Target: XRE family transcriptional regulator from Cytophagales, with the sequence MTQQQFMDFFQDVLISVYANIRDLREKQGFADPEEQDYLRGRLVSYEEILELFRMSARDTGINSRELGL

Starting antibody Fv, numbered sequentially along each chain: VH: QVQLVQSGAEVKKPGSSVKVSCKASGYTFSLHWTSWVRQAPGQGLEYLGYILLKKGISNYNEKFKGRVTITADKSTSTAYMELSSLRSEDTAVYYCAREAFPWGEGDGLDVWGQGTMVTVSS VL: DVVMTQSPLSLPVTLGQPASISCRSSQSVQTFLGNNLLNWFQQRPGQSPRRLIYKASNRDSGVPDRFSGSGSGTDFTLKISRVEAEDVGVYYCMQALYSPFTFGQGTKLEIK

The two are predicted to dock like this:
């Protein structure tokens, strides 16, 4: 695996994560009150995972902007 | 260098359509969200919608749904915004802007095109 | 839509003096983890908007350190510690949490 192959893979996953987050927020605009807790739970989970990546990038000296974090 | 270059000014009649182009360079266009924003003369900024070419996703501000179409061409790294059924109140400068891969999801519009003036007059 | 309200809308300032612009949102723009998805833009006369601040308080690359952002939830502030002639323009806040993204009305900063 080349360094460029890893970066392409990583960015593709991040794009999918951000697209899922945006989709969930759009659904919050018309979801019934009962569904709102479910959507919030999913959003919190995505945010927590992204924060783990950002923390690891900081701790290892990686520029998070280069990774799309 | 990261750059967005838009097509030139247009003068249109009411009821017609306009298609504005936005050519990206200096980055991998398909991996970034590209947004469209307009500004009527002397007025503030108004968000129109976005496209993410890599995932085939687009969405439009509900105010413009049905009249706005946002597309893109990967081979030319160019986004397009088409607005139909033009009215005089659509007279504005139309901007494209990219979203960065943000620290914290949808981290704003970090690079903007120069703007395209669209004038709708009878 | 989330309504963003700026004040003042017109801000005349003496060169070298501080300036402060308020932005208030109709609902919280804070994520569950505490990130505030609030951006500030500067639009100089005849130019495209330029991002100054993202996530309420992070200065963009190349933005002078006299610009700072603060606030959380629904109340945000952009401060300029010492206004310079090049700071003339219109300043916008924008929320980026809910679709569609929405902007404040703008604050026109002028040198008096």
């Amino acid at each position: 695996m080349t360094q460029q192959q890893f970066m392409d893979f990583f960015q593709d996953v991040l794009i999918s994560v951000y697209a899922n987050i945006r989709d969930l927020r759009e659904k919050q605009g018309f979801a019934d009150p009962e569904e709102q807790d479910y959507l919030r739970g999913r959003l919190v989970s995505y945010e927590e995972i992204l924060e783990l990546f950002r923390m690891s990038a900081r701790d290892t000296g990686i520029n998070s902007r280069e990774l799309g974090l | 260098q990261v750059q967005l270059v838009q097509s030139g000014a247009e003068v249109k009649k009411p009821g017609s359509s306009v298609k504005v182009s936005c050519k990206a360079s200096g980055y991998t266009f398909s991996l970034h969200w590209t947004s469209w924003v307009r500004q009527a003369p002397g007025q503030g900024l108004e968000y129109l919608g976005y496209i993410l070419l890599k995932k085939g996703i687009s969405n439009y501000n509900e105010k413009f749904k049905g009249r706005v179409t946002i597309t893109a061409d990967k081979s030319t790294s160019t986004a397009y915004m088409e607005l139909s059924s033009l009215r005089s109140e659509d007279t504005a400068v139309y901007y494209c802007a990219r979203e960065a891969f943000p620290w914290g999801e949808g981290d704003g519009l970090d690079v903007w095109g120069q703007g395209t003036m669209v004038t709708v007059s009878s | 839509d989330v309504v963003m309200t700026q004040s003042p809308l017109s801000l005349p300032v003496t060169l070298g003096q501080p300036a402060s612009i308020s932005c208030r949102s109709s609902q919280s723009v804070q994520t569950f983890l505490g990130n505030n998805l609030l951006n500030w833009f500067q639009q100089r006369p005849g130019q495209s908007p330029r991002r100054l601040i993202y996530k309420a308080s992070n200065r963009d690359s190349g933005v002078p350190d006299r610009f700072s952002g603060s606030g959380s939830g629904t109340d945000f502030t952009l401060k300029i510690s010492r206004v310079e002639a090049e700071d003339v323009g219109v300043y916008y806040c924008m929320q980026a949490l809910y679709s569609p993204f929405t902007f404040g009305q703008g604050t026109k900063l002028e040198i008096k």

All structures and binding outcomes here are computed predictions, not measurements.

## Mutant 1

Q: What does heavy-chain E105V, in CDR-H3, do to the starting design?

A: Predicted affinity stays about the same. Glu105 forms a salt bridge with target Arg25 but lies near the like-charged target Glu47, whereas valine only grazes target Arg22 and Arg25. Losing an attraction and a repulsion together may even out. The starting design remains the template, the best design so far on which each mutant is built.

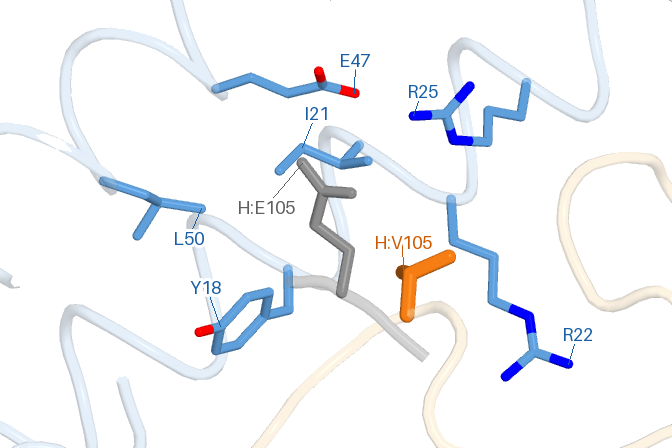
Heavy-chain E105V near target Arg22, Arg25 and Glu47, with the old side chain gray, the new one orange and target residues blue. Each close-up shows one of several predicted models, with close polar atoms joined by dashes; the discussion ignores those that don't recur across predictions.

## Mutant 2

Q: How does heavy-chain W103A fare together with light-chain L33F?

A: The modelled interface improves, and both mutations enter the template. Heavy-chain Ala103 gives up the tryptophan's packing against target Arg54 and Leu69, while its neighbour Pro102 gains contact with target Gly68. Light-chain Phe33 loses a backbone hydrogen bond to target Glu47 but extends the packing from Glu47 and Glu48 to Glu51. The ring may cover this helix better, although either mutation could account for the gain.

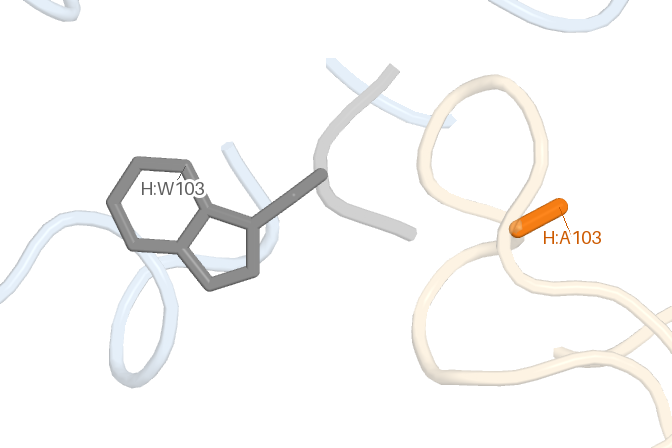
Heavy-chain W103A, with the old binder laid onto the new pose and no target residue near enough to draw.

## Mutant 3

Q: What follows from pairing heavy-chain L31W and Y50N?

A: The mutant is about level by the score, so the template stands. Trp31 adds target Asp8, Gln11 and Asp12 to the leucine's contact with Ile15. Asn50, however, loses the tyrosine's hydrogen bond to target Glu26 and most of its contact with Arg22, and heavy-chain Trp33 and Asn59 also lose contacts. Gains on one patch plausibly offset losses on the other.

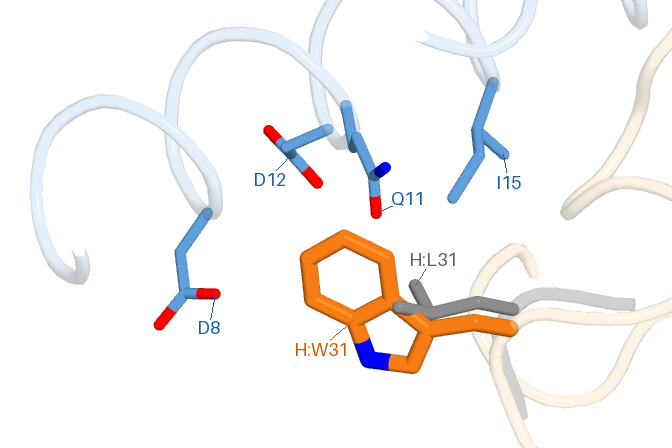
Heavy-chain L31W beside target Asp8, Gln11, Asp12 and Ile15.

## Mutant 4

Q: What happens with heavy-chain Y50W plus light-chain L97Y?

A: Predicted affinity increases, and this mutant becomes the template. Heavy-chain Trp50 still lies against target Arg22, though without the hydrogen bond to Glu26. Light-chain Tyr97 meets target Arg25, as leucine does, and heavy-chain Glu105 gains contact with target Tyr18. Broad aromatic faces suit arginine's flat, charged group, which may help at either site.

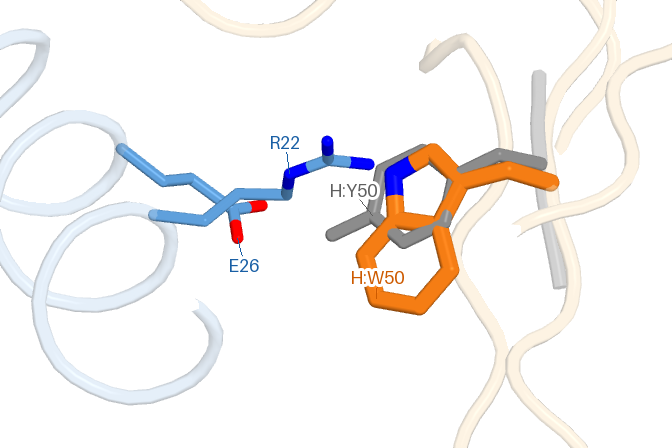
Heavy-chain Y50W with target Arg22 and Glu26.

## Mutant 5

Q: How do heavy-chain W33S and G104K affect the design?

A: The pair is predicted to impair binding and is dropped. Trp33 rests on target Tyr18, Ala19 and Arg22, while serine makes no lasting contact. Lys104 reaches target Gly68 and Leu69 but brings a positive charge close to Arg65. Lost packing, repulsion or both could be responsible.

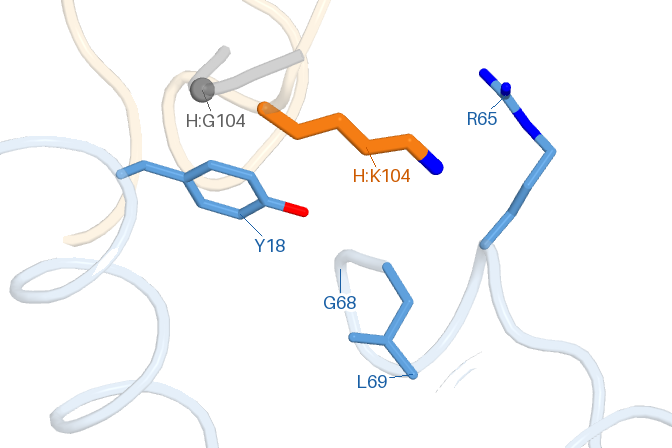
Heavy-chain G104K among target Tyr18, Arg65, Gly68 and Leu69.

## Mutant 6

Q: What is the effect of light-chain F32G, in CDR-L1?

A: Predicted affinity decreases, so the template keeps Phe32. Its ring spans target Arg40, Leu43, Val44 and Glu47. Glycine retains only the backbone hydrogen bond to Glu47, and heavy-chain Glu105 loses a salt bridge with target Arg54. The backbone bond apparently cannot substitute for covering this partly hydrophobic patch.

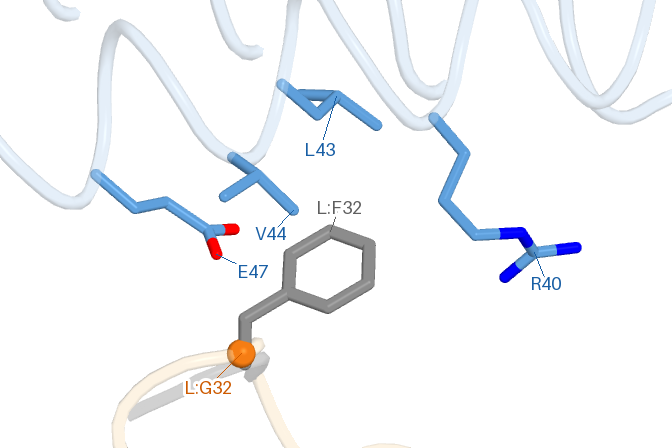
Light-chain F32G facing target Arg40, Leu43, Val44 and Glu47.

## Mutant 7

Q: Where does heavy-chain F101E with light-chain S99T rank?

A: It roughly ties with the template and is not adopted. Heavy-chain Glu101 trades packing along target Arg65 to Gly68 for a glancing contact with Arg65, and light-chain Thr99 gives up the serine's contact with target Glu26. Heavy-chain Lys54 also loses its salt bridge with target Asp12. The contacts do not explain why these losses cost so little.

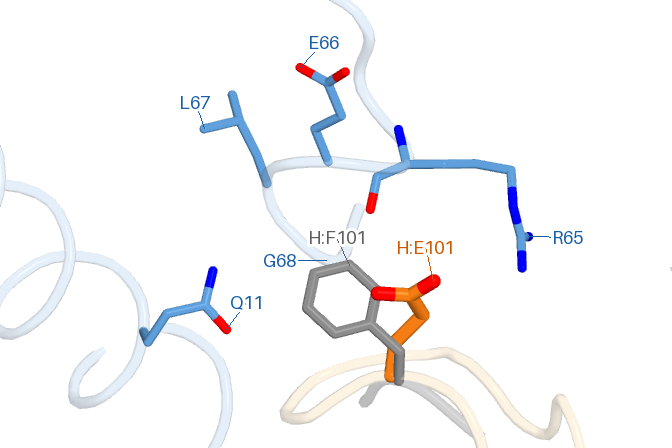
Heavy-chain F101E alongside target Gln11 and the stretch from Arg65 to Gly68.

## Mutant 8

Q: What comes of combining heavy-chain G104F and light-chain F32K?

A: The modelled interface deteriorates sharply, and neither is kept. Heavy-chain Phe104 gains contacts with target Arg65, Gly68 and Leu69. Light-chain Lys32 keeps the backbone bond to target Glu47 but packs against Val44 alone. A flexible, charged side chain probably replaces the ring poorly, though losing glycine's freedom in CDR-H3 may contribute.

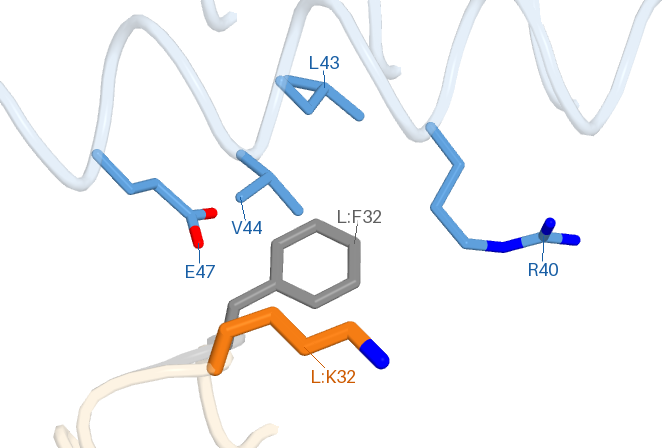
Light-chain F32K with target Arg40, Leu43, Val44 and Glu47.

## Mutant 9

Q: How does the design respond to light-chain Y97D and F101Y, both in CDR-L3?

A: This mutant is far inferior by the score and is discarded. In the template, Tyr97 lies against target Arg25 and light-chain Phe101 brushes target Arg22. The mutant cannot be placed reliably on the target, so there are no new contacts to explain the result.

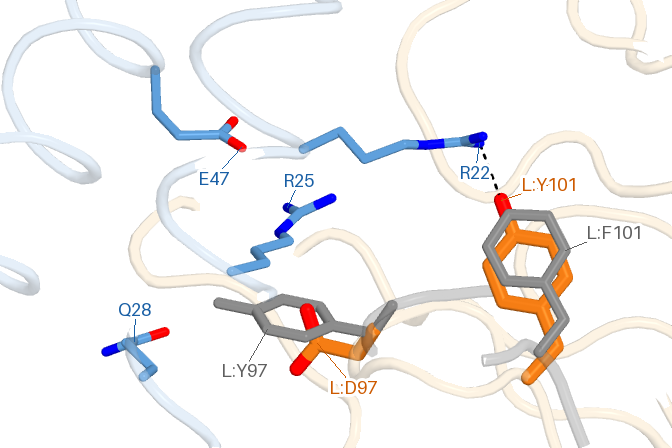
Light-chain Y97D and F101Y with target Arg22, Arg25, Gln28 and Glu47.

## Mutant 10

Q: What does heavy-chain L52F do in CDR-H2?

A: It is predicted to impair binding, and Leu52 stays. Either side chain contacts target Ile15, but with phenylalanine, heavy-chain Trp33 loses its packing against target Tyr18, as does heavy-chain Lys55 against target Ile15. The bulkier ring may displace its neighbours.

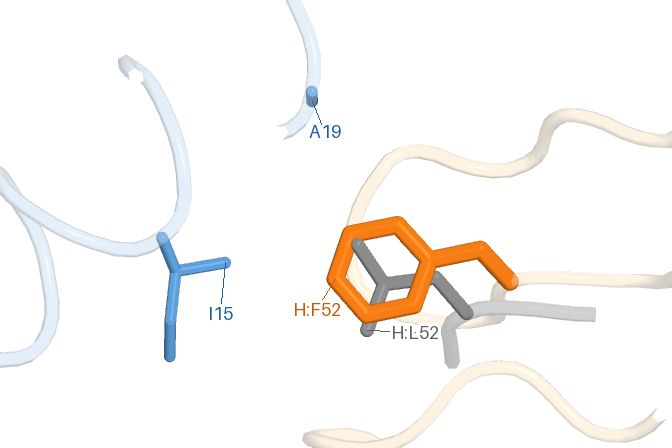
Heavy-chain L52F next to target Ile15 and Ala19.

## Mutant 11

Q: How does light-chain F32L compare with the template?

A: It is inferior by the score and is set aside. Leucine still reaches target Arg40, Val44 and Glu47, but loses Leu43 and the backbone bond to Glu47. Hydrophobic character alone seems insufficient here without the ring's size and shape.

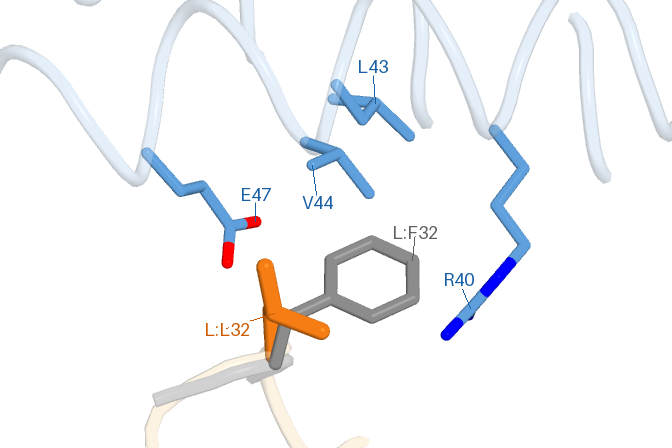
Light-chain F32L against target Arg40, Leu43, Val44 and Glu47.

## Mutant 12

Q: What results from light-chain F32M together with light-chain F101V?

A: Predicted affinity decreases steeply, leaving the template unchanged. Met32 holds only target Val44 and lacks the backbone bond, while Val101 loses the faint contact with target Arg22. Reduced coverage at position 32 fits the earlier mutants, but its share of the loss cannot be separated from that of Val101.

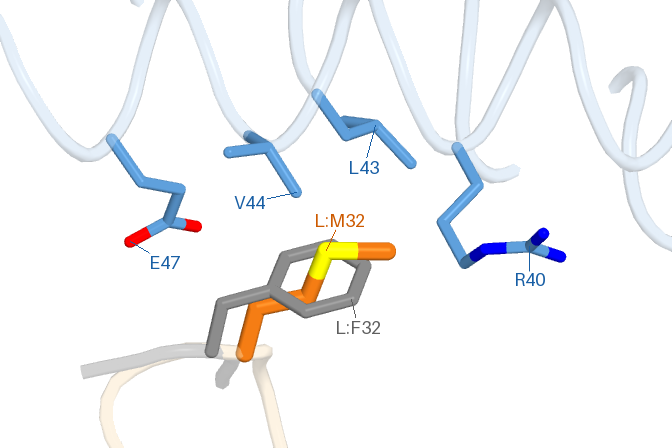
Light-chain F32M near target Arg40, Leu43, Val44 and Glu47.

## Mutant 13

Q: What if light-chain F32G is joined by light-chain Y97L?

A: The modelled interface deteriorates, and the pair is dropped. Gly32 scarcely reaches target Glu47, and neighbouring Phe33 loses target Glu51. Leu97 still meets target Arg25. Since F32G is unfavorable alone, this mutant says little about position 97.

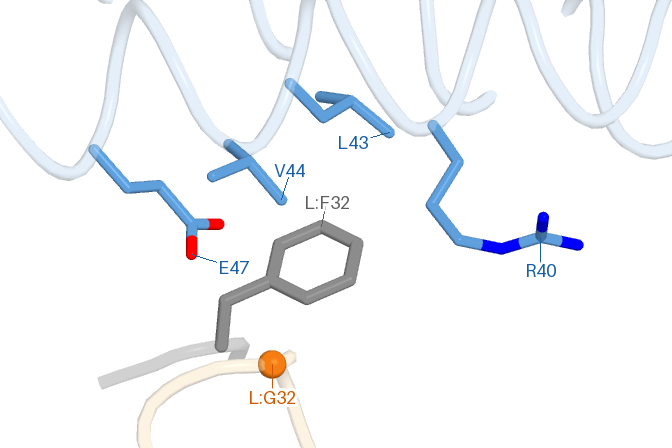
Light-chain F32G beside target Arg40, Leu43, Val44 and Glu47.

## Mutant 14

Q: How do light-chain L37W and S99Y perform together?

A: They are predicted to impair binding and are not carried forward. Leu37 lightly touches target Arg25, whereas tryptophan finds no stable partner on the target. Tyr99 contacts target Glu26, just as serine does. Neither larger side chain gains a partner, but the contacts give no clear cause for the decline.

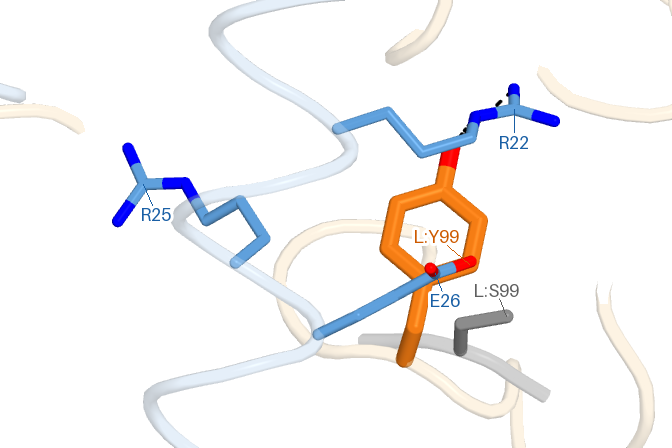
Light-chain S99Y with target Arg22, Arg25 and Glu26.

## Mutant 15

Q: What changes with light-chain Y98Q?

A: The mutation is predicted to improve binding and joins the template. Tyr98 only skims target Arg25 and Gln28, whereas glutamine packs against Arg25 and hydrogen-bonds to its backbone. Light-chain Phe101 also settles against target Arg22, although heavy-chain Phe101 loses target Gly68. A flexible amide that reaches a backbone partner seems more useful here than a loosely placed ring.

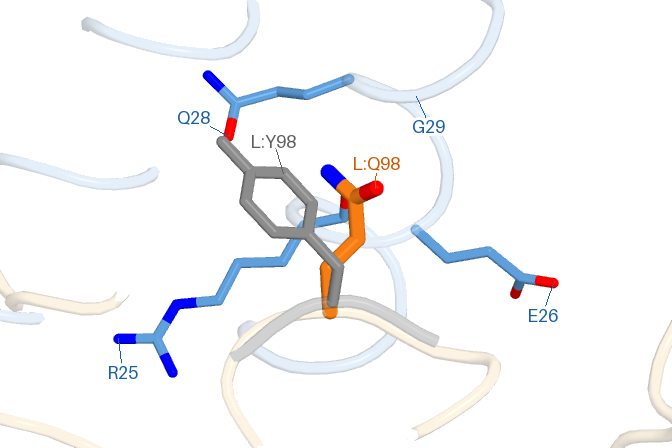
Light-chain Y98Q among target Arg25, Glu26, Gln28 and Gly29.

## Mutant 16

Q: What does light-chain Y97L do on its own?

A: Predicted affinity decreases, so Tyr97 is retained. Both residues contact target Arg25, but with leucine, light-chain Ser99 and Phe101 lose their packing against target Glu26 and Arg22, respectively. Tyrosine may both suit the arginine and hold the rest of CDR-L3 in place.

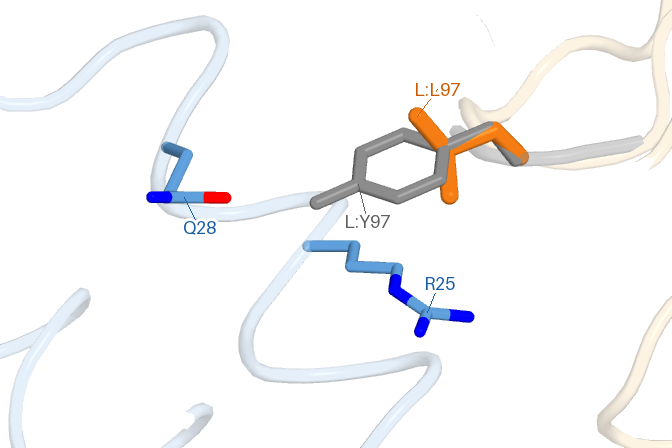
Light-chain Y97L by target Arg25 and Gln28.

## Mutant 17

Q: How does light-chain F33R fare?

A: By the score it is inferior, and Phe33 remains. Arginine gains a backbone hydrogen bond to target Glu47 but loses the packing against Glu48 and Glu51, and approaches the like-charged target Arg54. No salt bridge forms despite the nearby glutamates, suggesting that this site rewards surface coverage over positive charge.

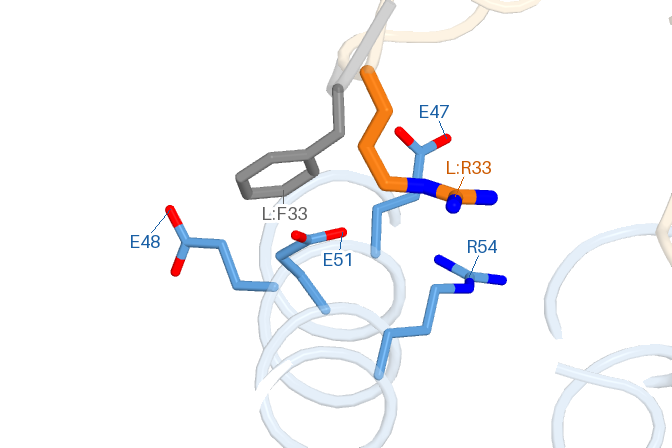
Light-chain F33R with target Glu47, Glu48, Glu51 and Arg54.

## Mutant 18

Q: What is the outcome of heavy-chain N59Q with light-chain Y97S?

A: The modelled interface deteriorates greatly, and both are rejected. Heavy-chain Gln59 loses the asparagine's hydrogen bond to target Glu26. Light-chain Ser97 hardly reaches target Arg25, and in the same loop Gln98 and Phe101 lose their hold on target Arg25 and Arg22. This fits a supporting role for Tyr97, though N59Q may share the cost.

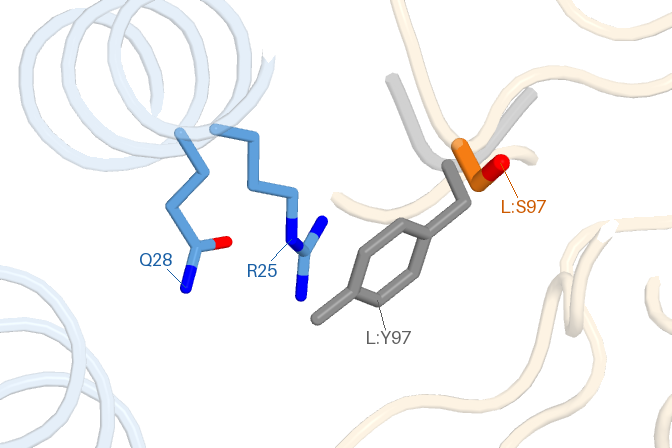
Light-chain Y97S near target Arg25 and Gln28.

## The best design

The best design is mutant 15, which carries heavy-chain Y50W and W103A with light-chain L33F, L97Y and Y98Q. It is far superior to the start by the score, and its interface is predicted with confidence.

Its sequence: VH: QVQLVQSGAEVKKPGSSVKVSCKASGYTFSLHWTSWVRQAPGQGLEYLGWILLKKGISNYNEKFKGRVTITADKSTSTAYMELSSLRSEDTAVYYCAREAFPAGEGDGLDVWGQGTMVTVSS VL: DVVMTQSPLSLPVTLGQPASISCRSSQSVQTFFGNNLLNWFQQRPGQSPRRLIYKASNRDSGVPDRFSGSGSGTDFTLKISRVEAEDVGVYYCMQAYQSPFTFGQGTKLEIK

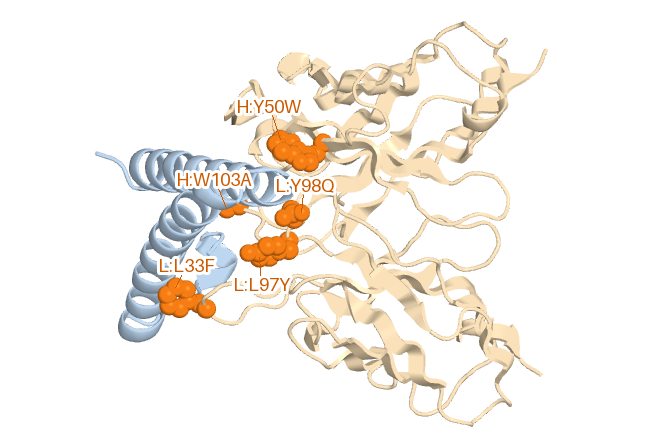
The whole final complex, with the target pale blue, the binder pale orange and side chains that differ from the start as orange spheres.

## What this target wants

The predictions favor aromatic coverage of the target helix from Arg40 to Glu51, supplied by light-chain Phe32 and Phe33. Around target Arg25, they favor an aromatic at light-chain 97 and a hydrogen-bonding glutamine at 98.

In the modelled heavy chain, Trp33, Trp50 and Glu99 surround target Arg22, Asn59 bonds to target Glu26, and Leu31 and Leu52 cover target Ile15. Heavy-chain Lys54 and Lys55 pair with target Asp12, while heavy-chain Glu105 and Asp107 meet target arginines. Most of these positions are not tested singly, and heavy-chain Trp50 and Ala103 are each supported only as part of a pair.

The predictions disfavor non-aromatic replacements at light-chain 32 and 97, arginine at light-chain 33 and extra bulk at heavy-chain 52. Paired mutants also counsel caution about shrinking heavy-chain Trp33 or placing large side chains at heavy-chain 104 or light-chain 37 and 99.